The target is an SCP domain-containing protein from a flowering plant (Mesangiospermae), and the sequence used may be just one domain of it. Its binding site is an exposed strand edge with loops alongside.

Target sequence: MDTSLLIRYQRDKKSCQFADMSSTKYGMNQLWASGIPVTPQAAVESWVEKKKYYNNVNNTCAPHHNCGVYKQVVWRNSTEVGCAQAKCSKDHVTLIICLYYPPGNVIGQKPY

Starting design, a 68-residue minibinder: MIETYQLYVRRRDPRDPDSPPRWRPQGSVAFDLDAPGGDRRQEHLERIRAIARAHFGVRDEDIRLERL

The predicted pose of the binder on its target:
Amino acid sequence: MDTSLLIRYQRDKKSCQFADMSSTKYGMNQLWASGIPVTPQAAVESWVEKKKYYNNVNNTCAPHHNCGVYKQVVWRNSTEVGCAQAKCSKDHVTLIICLYYPPGNVIGQKPY
Amino acid sequence: MIETYQLYVRRRDPRDPDSPPRWRPQGSVAFDLDAPGGDRRQEHLERIRAIARAHFGVRDEDIRLERL
């Protein structure tokens, strides 16, 4: 894991803003937790739970679910990951962001 | 009990200003309804909607929260 990615992203997110997905070269998962404490580990675990909705044979996701967060976590070609946590005391929200490199969820490809 | 939602925001791609606005997934949202003295569901959702409106510069109609 490249901790320099984690440190850079933490510095950029001190203002507790949503990440702009269109401006990054990384795959990204984020979680906004309102009124509860959350760690990067817990956020990753919550994304992995979407596995129960994912069908790898067809590369499909159950209706009304989003399997992209799970596929990014397990994406074979994504060899680096860095996560950061920011607390938004003004809004009582905790933001968890994890960046993946190379990015996953490439159209037409499966994570494994 | 923790409820989770998928957040979507409808916005133009800043790299392609000629494209129409599209719904884009922006992450997930979680909160606990069982916390003592805690907020109700709508209070948590409104807090997240307000943050999203301010950050993305969009109207409330451009924000969707779908329960997971």

The binder's second strand pairs, backbone to backbone, with the target strand running from Gln30 to Ser34. Its first strand and its helix meet the target loop that carries Phe18 and Asp20. All structures and outcomes here come from computational prediction, so real binding may differ. Each trial makes swaps in the binder and is compared with the working design, the best one so far.

Trial 1. What happens with Arg15Tyr in a loop and Asp32Ser in the second strand?

Result: The variant ranks about the same, and the working design stays. Arg15 donates a hydrogen bond to the backbone of target Ser22, whereas tyrosine only brushes Ser22 and Ser23. Asp32 rests against target Ile36, which the shorter serine hardly reaches. Neither original contact seems essential here.

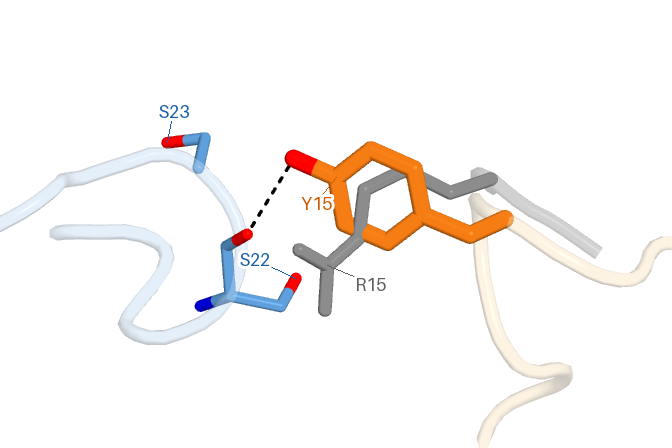
Arg15Tyr near target Ser22 and Ser23, with the old side chain in gray, the new one in orange and target residues in blue. Dashes in these pictures mark polar contacts in a single prediction; the text goes by what most predictions agree on, which may be fewer bonds.

Trial 2. How do Gln26Met and Val29Glu, both in the second strand, affect the design?

Result: The pair is computed to be unfavorable and is dropped. Gln26 makes a backbone hydrogen bond to target Gln30, and Val29 lies lightly against target Leu31 and Trp32. The variant cannot be placed reliably, so its contacts are unknown. A charge beside those hydrophobic residues could be costly, and glutamate is also less suited to a strand than valine.

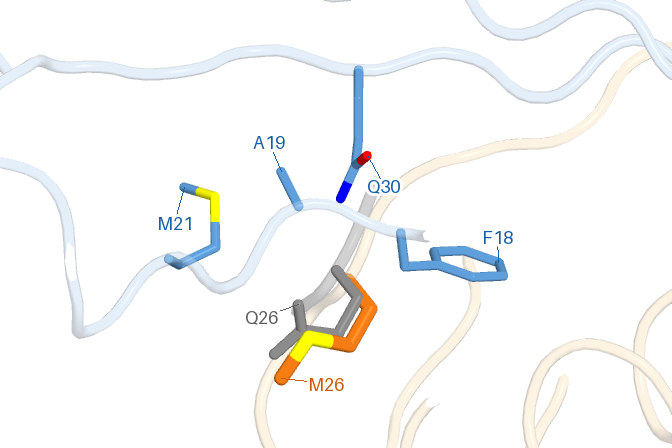
Gln26Met, laid onto the earlier design's pose, with target Phe18, Ala19, Met21 and Gln30.

Trial 3. What follows from Arg15His in the loop and His44Gln in the helix?

Result: This variant is expected to be a weaker binder and is not kept. Arg15 bonds to the backbone of target Ser22, while His44 both touches and hydrogen-bonds to target Ser34. No dependable pose emerges after the swaps. Since Arg15 was replaced without a net cost in trial 1, suspicion leans toward His44Gln, though it is not tested alone.

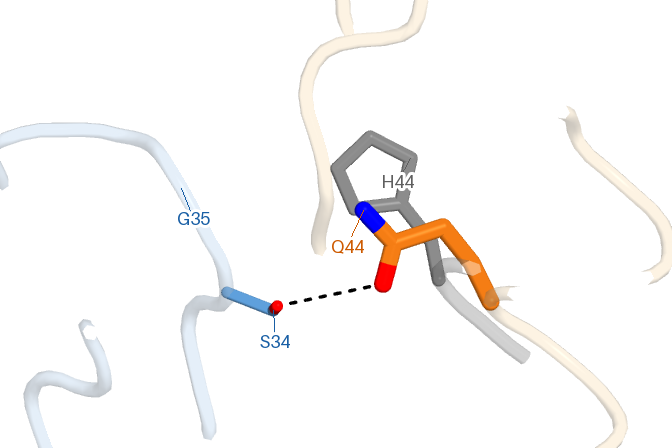
His44Gln beside target Ser34 and Gly35.

Trial 4. How does the design fare with Phe31Tyr in the second strand and His44Leu in the helix?

Result: It ranks worse, so both swaps are discarded. Phe31 and His44 both sit against target Ser34. Tyrosine adds a hydroxyl that needs room and a partner, and leucine cannot make histidine's hydrogen bond. Either might disturb this end of the paired strands, but the variant's position is too uncertain to tell.

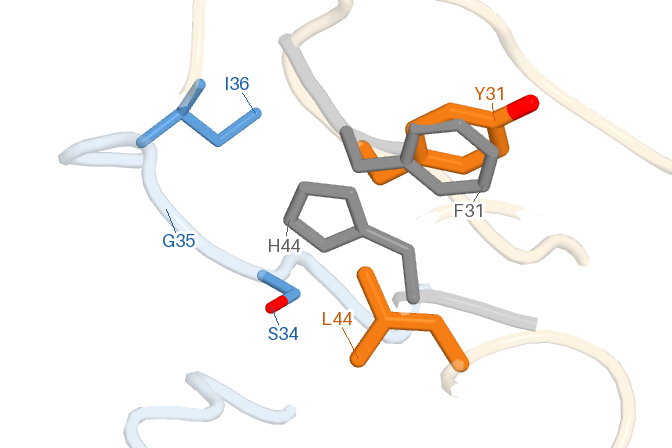
Phe31Tyr and His44Leu near target Ser34, Gly35 and Ile36.

Trial 5. What is the effect of Gln26Tyr and Val29Tyr in the second strand?

Result: The two swaps are expected to reduce affinity and are set aside. They replace the glutamine whose backbone bonds to target Gln30 and the valine beside target Leu31 and Trp32. Tyrosine generally suits strands, but these large rings may crowd the pairing. Without a trustworthy pose, that remains a guess.

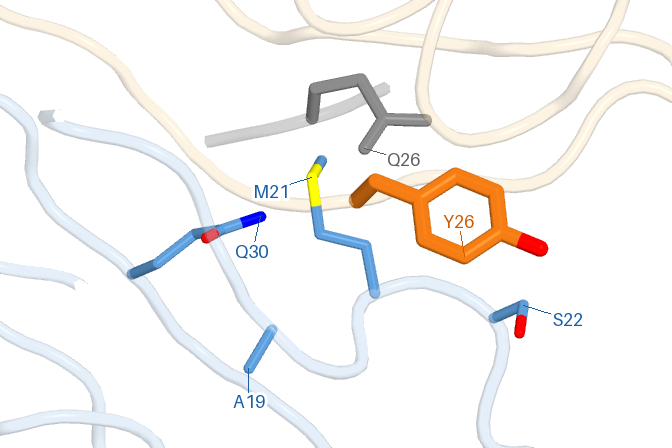
Gln26Tyr with target Ala19, Met21, Ser22 and Gln30.

Trial 6. What do Phe31Leu in the second strand and Arg47Asp in the helix do?

Result: The variant ranks worse and is rejected. Phe31 leans on target Ser34. Arg47 hydrogen-bonds to that serine and to the backbone of target Asp91, and lies against target Val93. The model finds no convincing placement for the variant. Aspartate is too short to copy arginine's reach and brings a negative charge toward Asp91, a plausible source of repulsion.

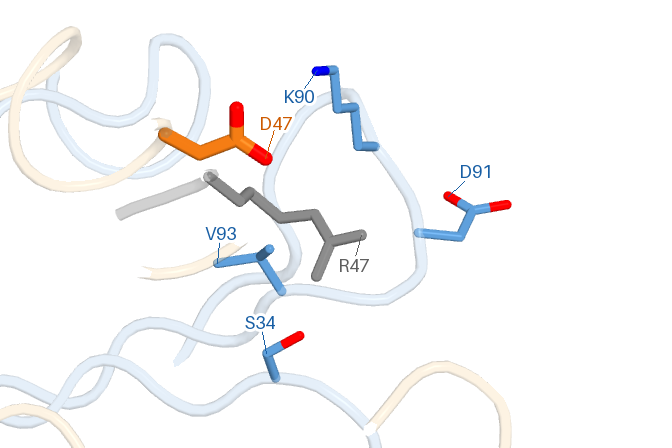
Arg47Asp with target Ser34, Lys90, Asp91 and Val93.

Trial 7. How does the binder respond to Leu7Val and Tyr8Ala in the first strand?

Result: A weaker binder is expected, and the working design is unchanged. Leu7 packs against target Phe18, and Tyr8 grazes target Asn66. Both replacements are smaller, which may leave gaps at the interface or within the binder's fold. The variant's pose is too doubtful to distinguish these explanations.

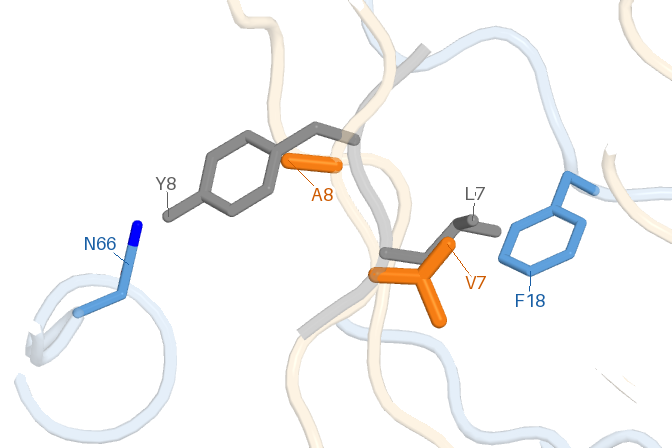
Leu7Val and Tyr8Ala with target Phe18 and Asn66.

Trial 8. What comes of Gln6Asp in the first strand and His55Ser in the helix?

Result: This variant is expected to be a much stronger binder and becomes the working design. Gln6 only skims target Asn66, but Asp6 forms a salt bridge with target Lys50. Ser55 keeps histidine's hydrogen bond to the backbone of target Phe18 and its packing on that residue, while giving up the contact with target Gln17.

Elsewhere, binder Val29 now meets target Phe18, and binder Gln26 bonds to target Ser22 and the Met21 backbone. Binder Phe31 and His44 lose their hold on target Ser34. The new charge pair and a closer fit allowed by the small serine could both contribute, and the trial does not separate them.

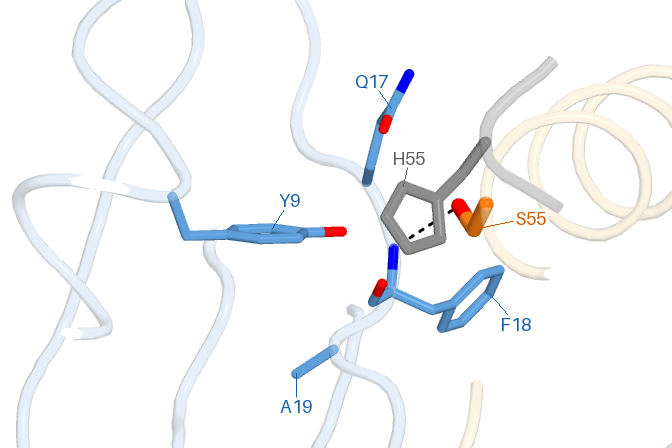
His55Ser with target Tyr9, Gln17, Phe18 and Ala19.

Trial 9. Where do Arg11Gln in the first strand and Arg47Met in the helix leave the design?

Result: They are computed to be unfavorable and are not carried forward. In the working design, Arg11 forms a salt bridge with target Asp20, and Arg47 with target Asp91. Gln11 retains only a neutral hydrogen bond to Asp20, while Met47 turns to target Trp32. New contacts from binder Phe31 and Asp32 to target Ser34 apparently do not make up for the lost charge pairing.

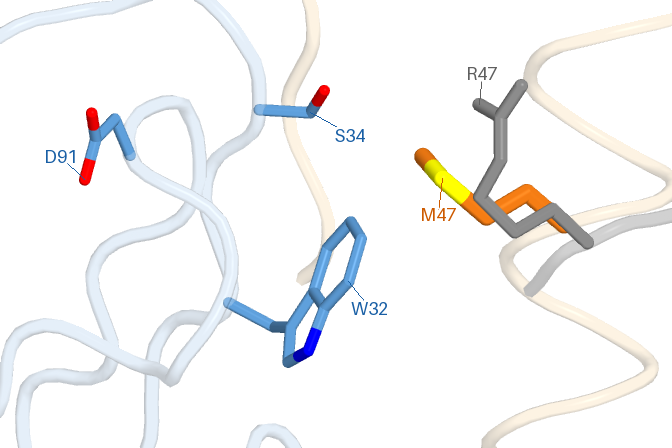
Arg47Met with target Trp32, Ser34 and Asp91.

Trial 10. What happens with Leu7Phe in the first strand and Arg24Gln in the second?

Result: The variant ranks worse and is dropped. Phe7 packs on target Phe18 just as leucine does, and Gln24 loses arginine's faint contact with target Ser22. Binder Pro14 gains a contact with that serine, but Gln26 loses its bonds to target Met21 and Ser22, and Arg47 its packing on target Asp91. The larger ring may nudge the binder out of position, although the contacts give no clear cause.

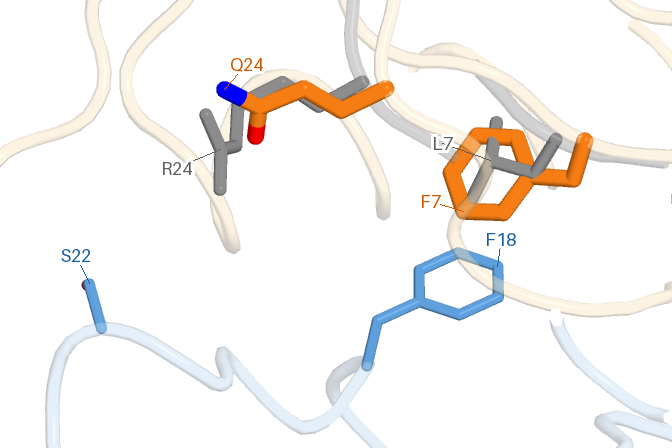
Leu7Phe and Arg24Gln with target Phe18 and Ser22.

Trial 11. How do Arg47Gln and Ser55Thr, both in the helix, play out?

Result: Affinity is expected to fall, so the working design stands. Like methionine before it, Gln47 rests on target Trp32 and gives up the salt bridge to target Asp91. Thr55 still touches target Phe18 but loses the hydrogen bond to its backbone. Threonine has a hydroxyl too, but its extra methyl group may keep it from pointing the same way. Either loss could account for the outcome.

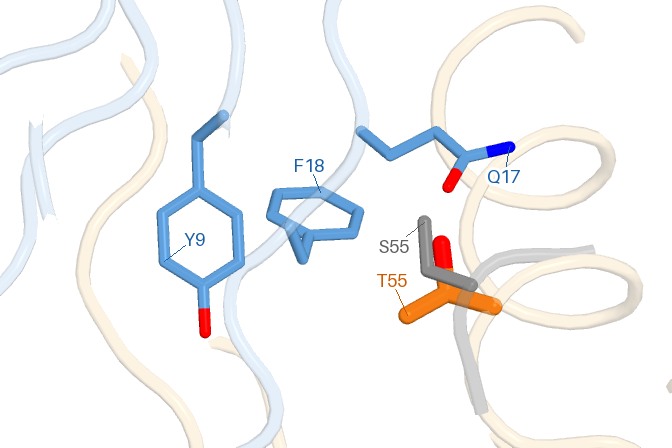
Ser55Thr with target Tyr9, Gln17 and Phe18.

Trial 12. What is the effect of Phe31His and Asp32Ser in the second strand?

Result: The variant ranks far worse and is discarded. Locally it gains contacts: His31 hydrogen-bonds to target Ser34, which Phe31 scarcely touches. Ser32 keeps aspartate's contact with target Ile36 and adds packing on Gly35 and backbone pairing with Ser34. However, binder Val29 comes away from target Phe18 and Trp32. Asp32Ser was tolerated in trial 1, on a different background, so the polar histidine is the likelier problem, perhaps because Phe31 supports the binder's own core.

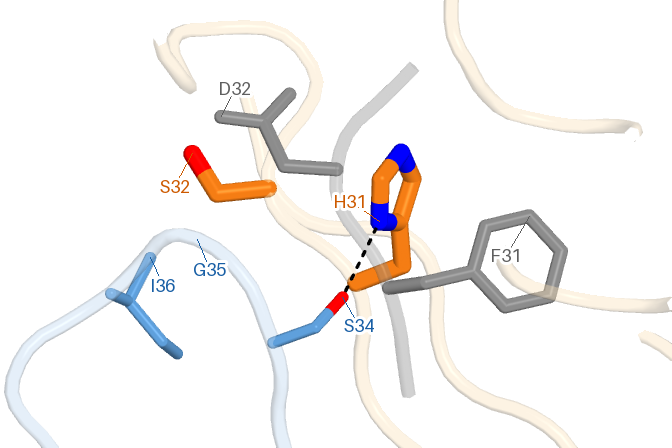
Asp32Ser and Phe31His with target Ser34, Gly35 and Ile36.

Trial 13. What follows from Gln26Ile in the second strand and Phe56Lys in the helix?

Result: These swaps are expected to reduce affinity and are not kept. Ile26 preserves the backbone bond to target Gln30 and touches target Phe18, but cannot make glutamine's bonds to target Met21 and Ser22. Phe56 covers target Phe18, Ala19 and Asp20, whereas lysine finds no lasting contact despite the nearby negative charge. The salt bridge from binder Arg11 to Asp20 also goes, as does Val29's packing on target Phe18 and Trp32. The hydrophobic cluster around Phe18 appears to loosen.

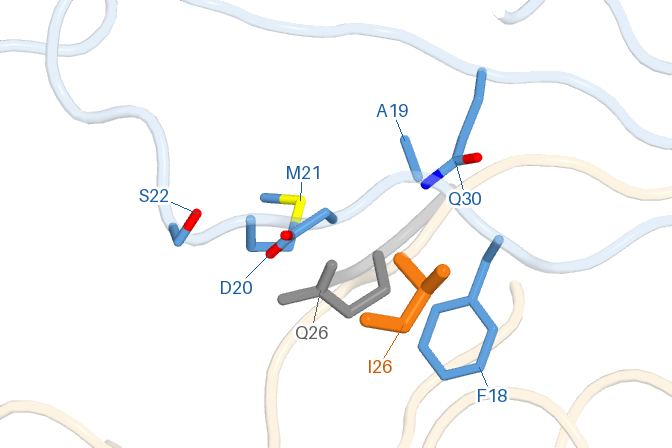
Gln26Ile with target Phe18 through Ser22 and Gln30.

Trial 14. How does the design fare with Leu7Asn in the first strand and Glu66Phe in the third?

Result: A much weaker binder is expected, and the variant is rejected. Asn7 hardly reaches target Phe18, where leucine packs, and binder Val29 loses that ring as well. Binder Glu66 only grazes target His64, and its replacement makes no stable contact. New hydrogen bonds appear, from binder Asp6 to the target Asn66 backbone and from binder His44 to target Ser34. Putting a polar amide into the hydrophobic cluster probably outweighs them.

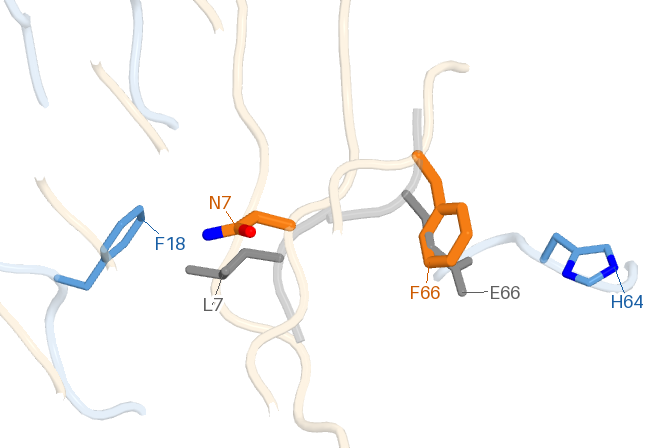
Leu7Asn and Glu66Phe with target Phe18 and His64.

Trial 15. What do Asp6Ser in the first strand and Gly27Glu in the second do?

Result: They are computed to be strongly unfavorable and are dropped. Serine lacks the charge for Asp6's salt bridge to target Lys50. Gly27 lies near target Met21 and Gln30, where a long, charged side chain may not fit. The variant has no reliable pose, and either swap or both could be responsible.

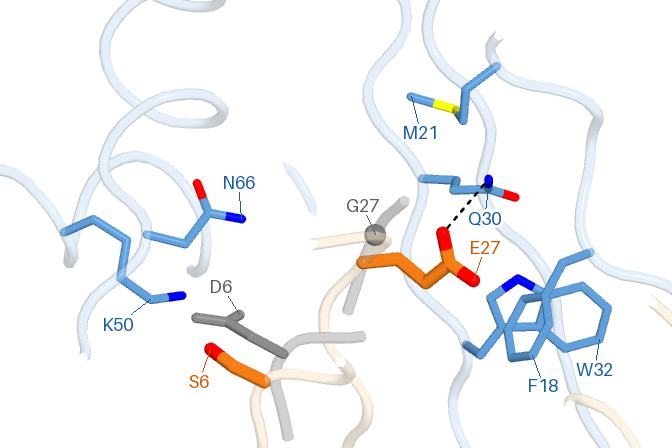
Gly27Glu and Asp6Ser with target Phe18, Met21, Gln30, Trp32, Lys50 and Asn66.

Trial 16. What comes of Tyr8Trp in the first strand and Ser28Leu in the second?

Result: The pair is expected to enhance affinity, and this variant becomes the working design. Tyr8 only brushes target His65 and Asn66, while the broader tryptophan packs on Asn66. Leu28 keeps serine's backbone pairing with target Gln30 and Trp32 and adds packing on Ser46 and Trp47 in a target helix. Both swaps plausibly help by burying more surface.

Binder Asp6 also gains a bond to the target Asn66 backbone, and Pro14 meets target Ser22. Binder Gln26 loses its bonds to target Met21 and Ser22, so these seem dispensable.

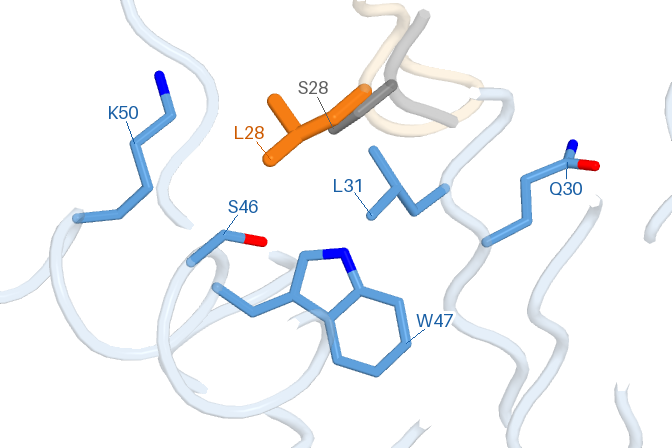
Ser28Leu with target Gln30, Leu31, Ser46, Trp47 and Lys50.

Trial 17. What happens with Ile51Val in the helix and Glu66Thr in the third strand?

Result: The ranking is essentially unchanged, and the swaps are not adopted. Valine is one carbon smaller than isoleucine but still packs on target Phe18 and Trp32. Threonine, like glutamate, only skims target His64. The preserved contacts fit the neutral outcome.

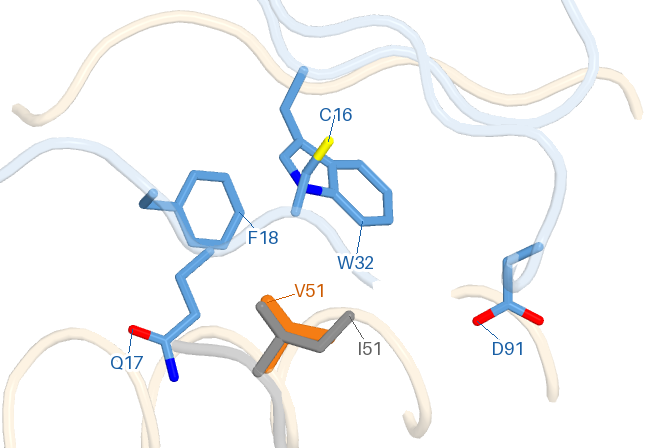
Ile51Val with target Cys16, Gln17, Phe18, Trp32 and Asp91.

The best design overall comes from trial 16 and carries Gln6Asp, Tyr8Trp, Ser28Leu and His55Ser. It ranks far better than the start, and its interface is predicted with confidence.

Final design: MIETYDLWVRRRDPRDPDSPPRWRPQGLVAFDLDAPGGDRRQEHLERIRAIARASFGVRDEDIRLERL

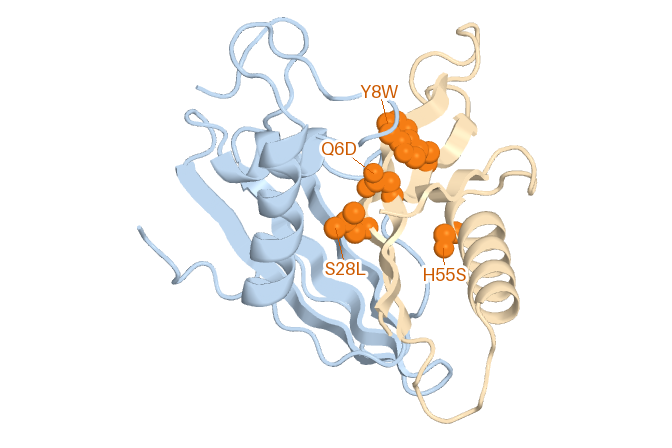
The final complex, with the target in pale blue, the binder in pale orange and the side chains that differ from the start as orange spheres.

Because the swaps come in pairs, preferences at single positions are inferences. The predictions favor a binder whose residues 26, 28 and 30 pair through their backbones with target Gln30, Trp32 and Ser34. Beside that strand, target Phe18 needs hydrophobic cover from binder Leu7, Val29, Ile48, Ile51, Ala52 and Phe56, with Val29, Ile48 and Ile51 also covering target Trp32. Valine appears to serve equally well at 51, and a small serine at 55 can bond to the Phe18 backbone.

Around this core, the predictions favor complementary charges: binder Asp6 at target Lys50, Arg11 at target Asp20, and Arg47 near target Asp91. They also favor leucine at binder position 28 against target Ser46 and Trp47, and tryptophan at 8 against target Asn66. They argue against polar or charged side chains in the Phe18 cluster, against removing those complementary charges, and against replacing binder Gly27 with a large residue or Phe31 with a polar one. Extra hydrogen bonds at the rim are not expected to repay lost packing on target Phe18.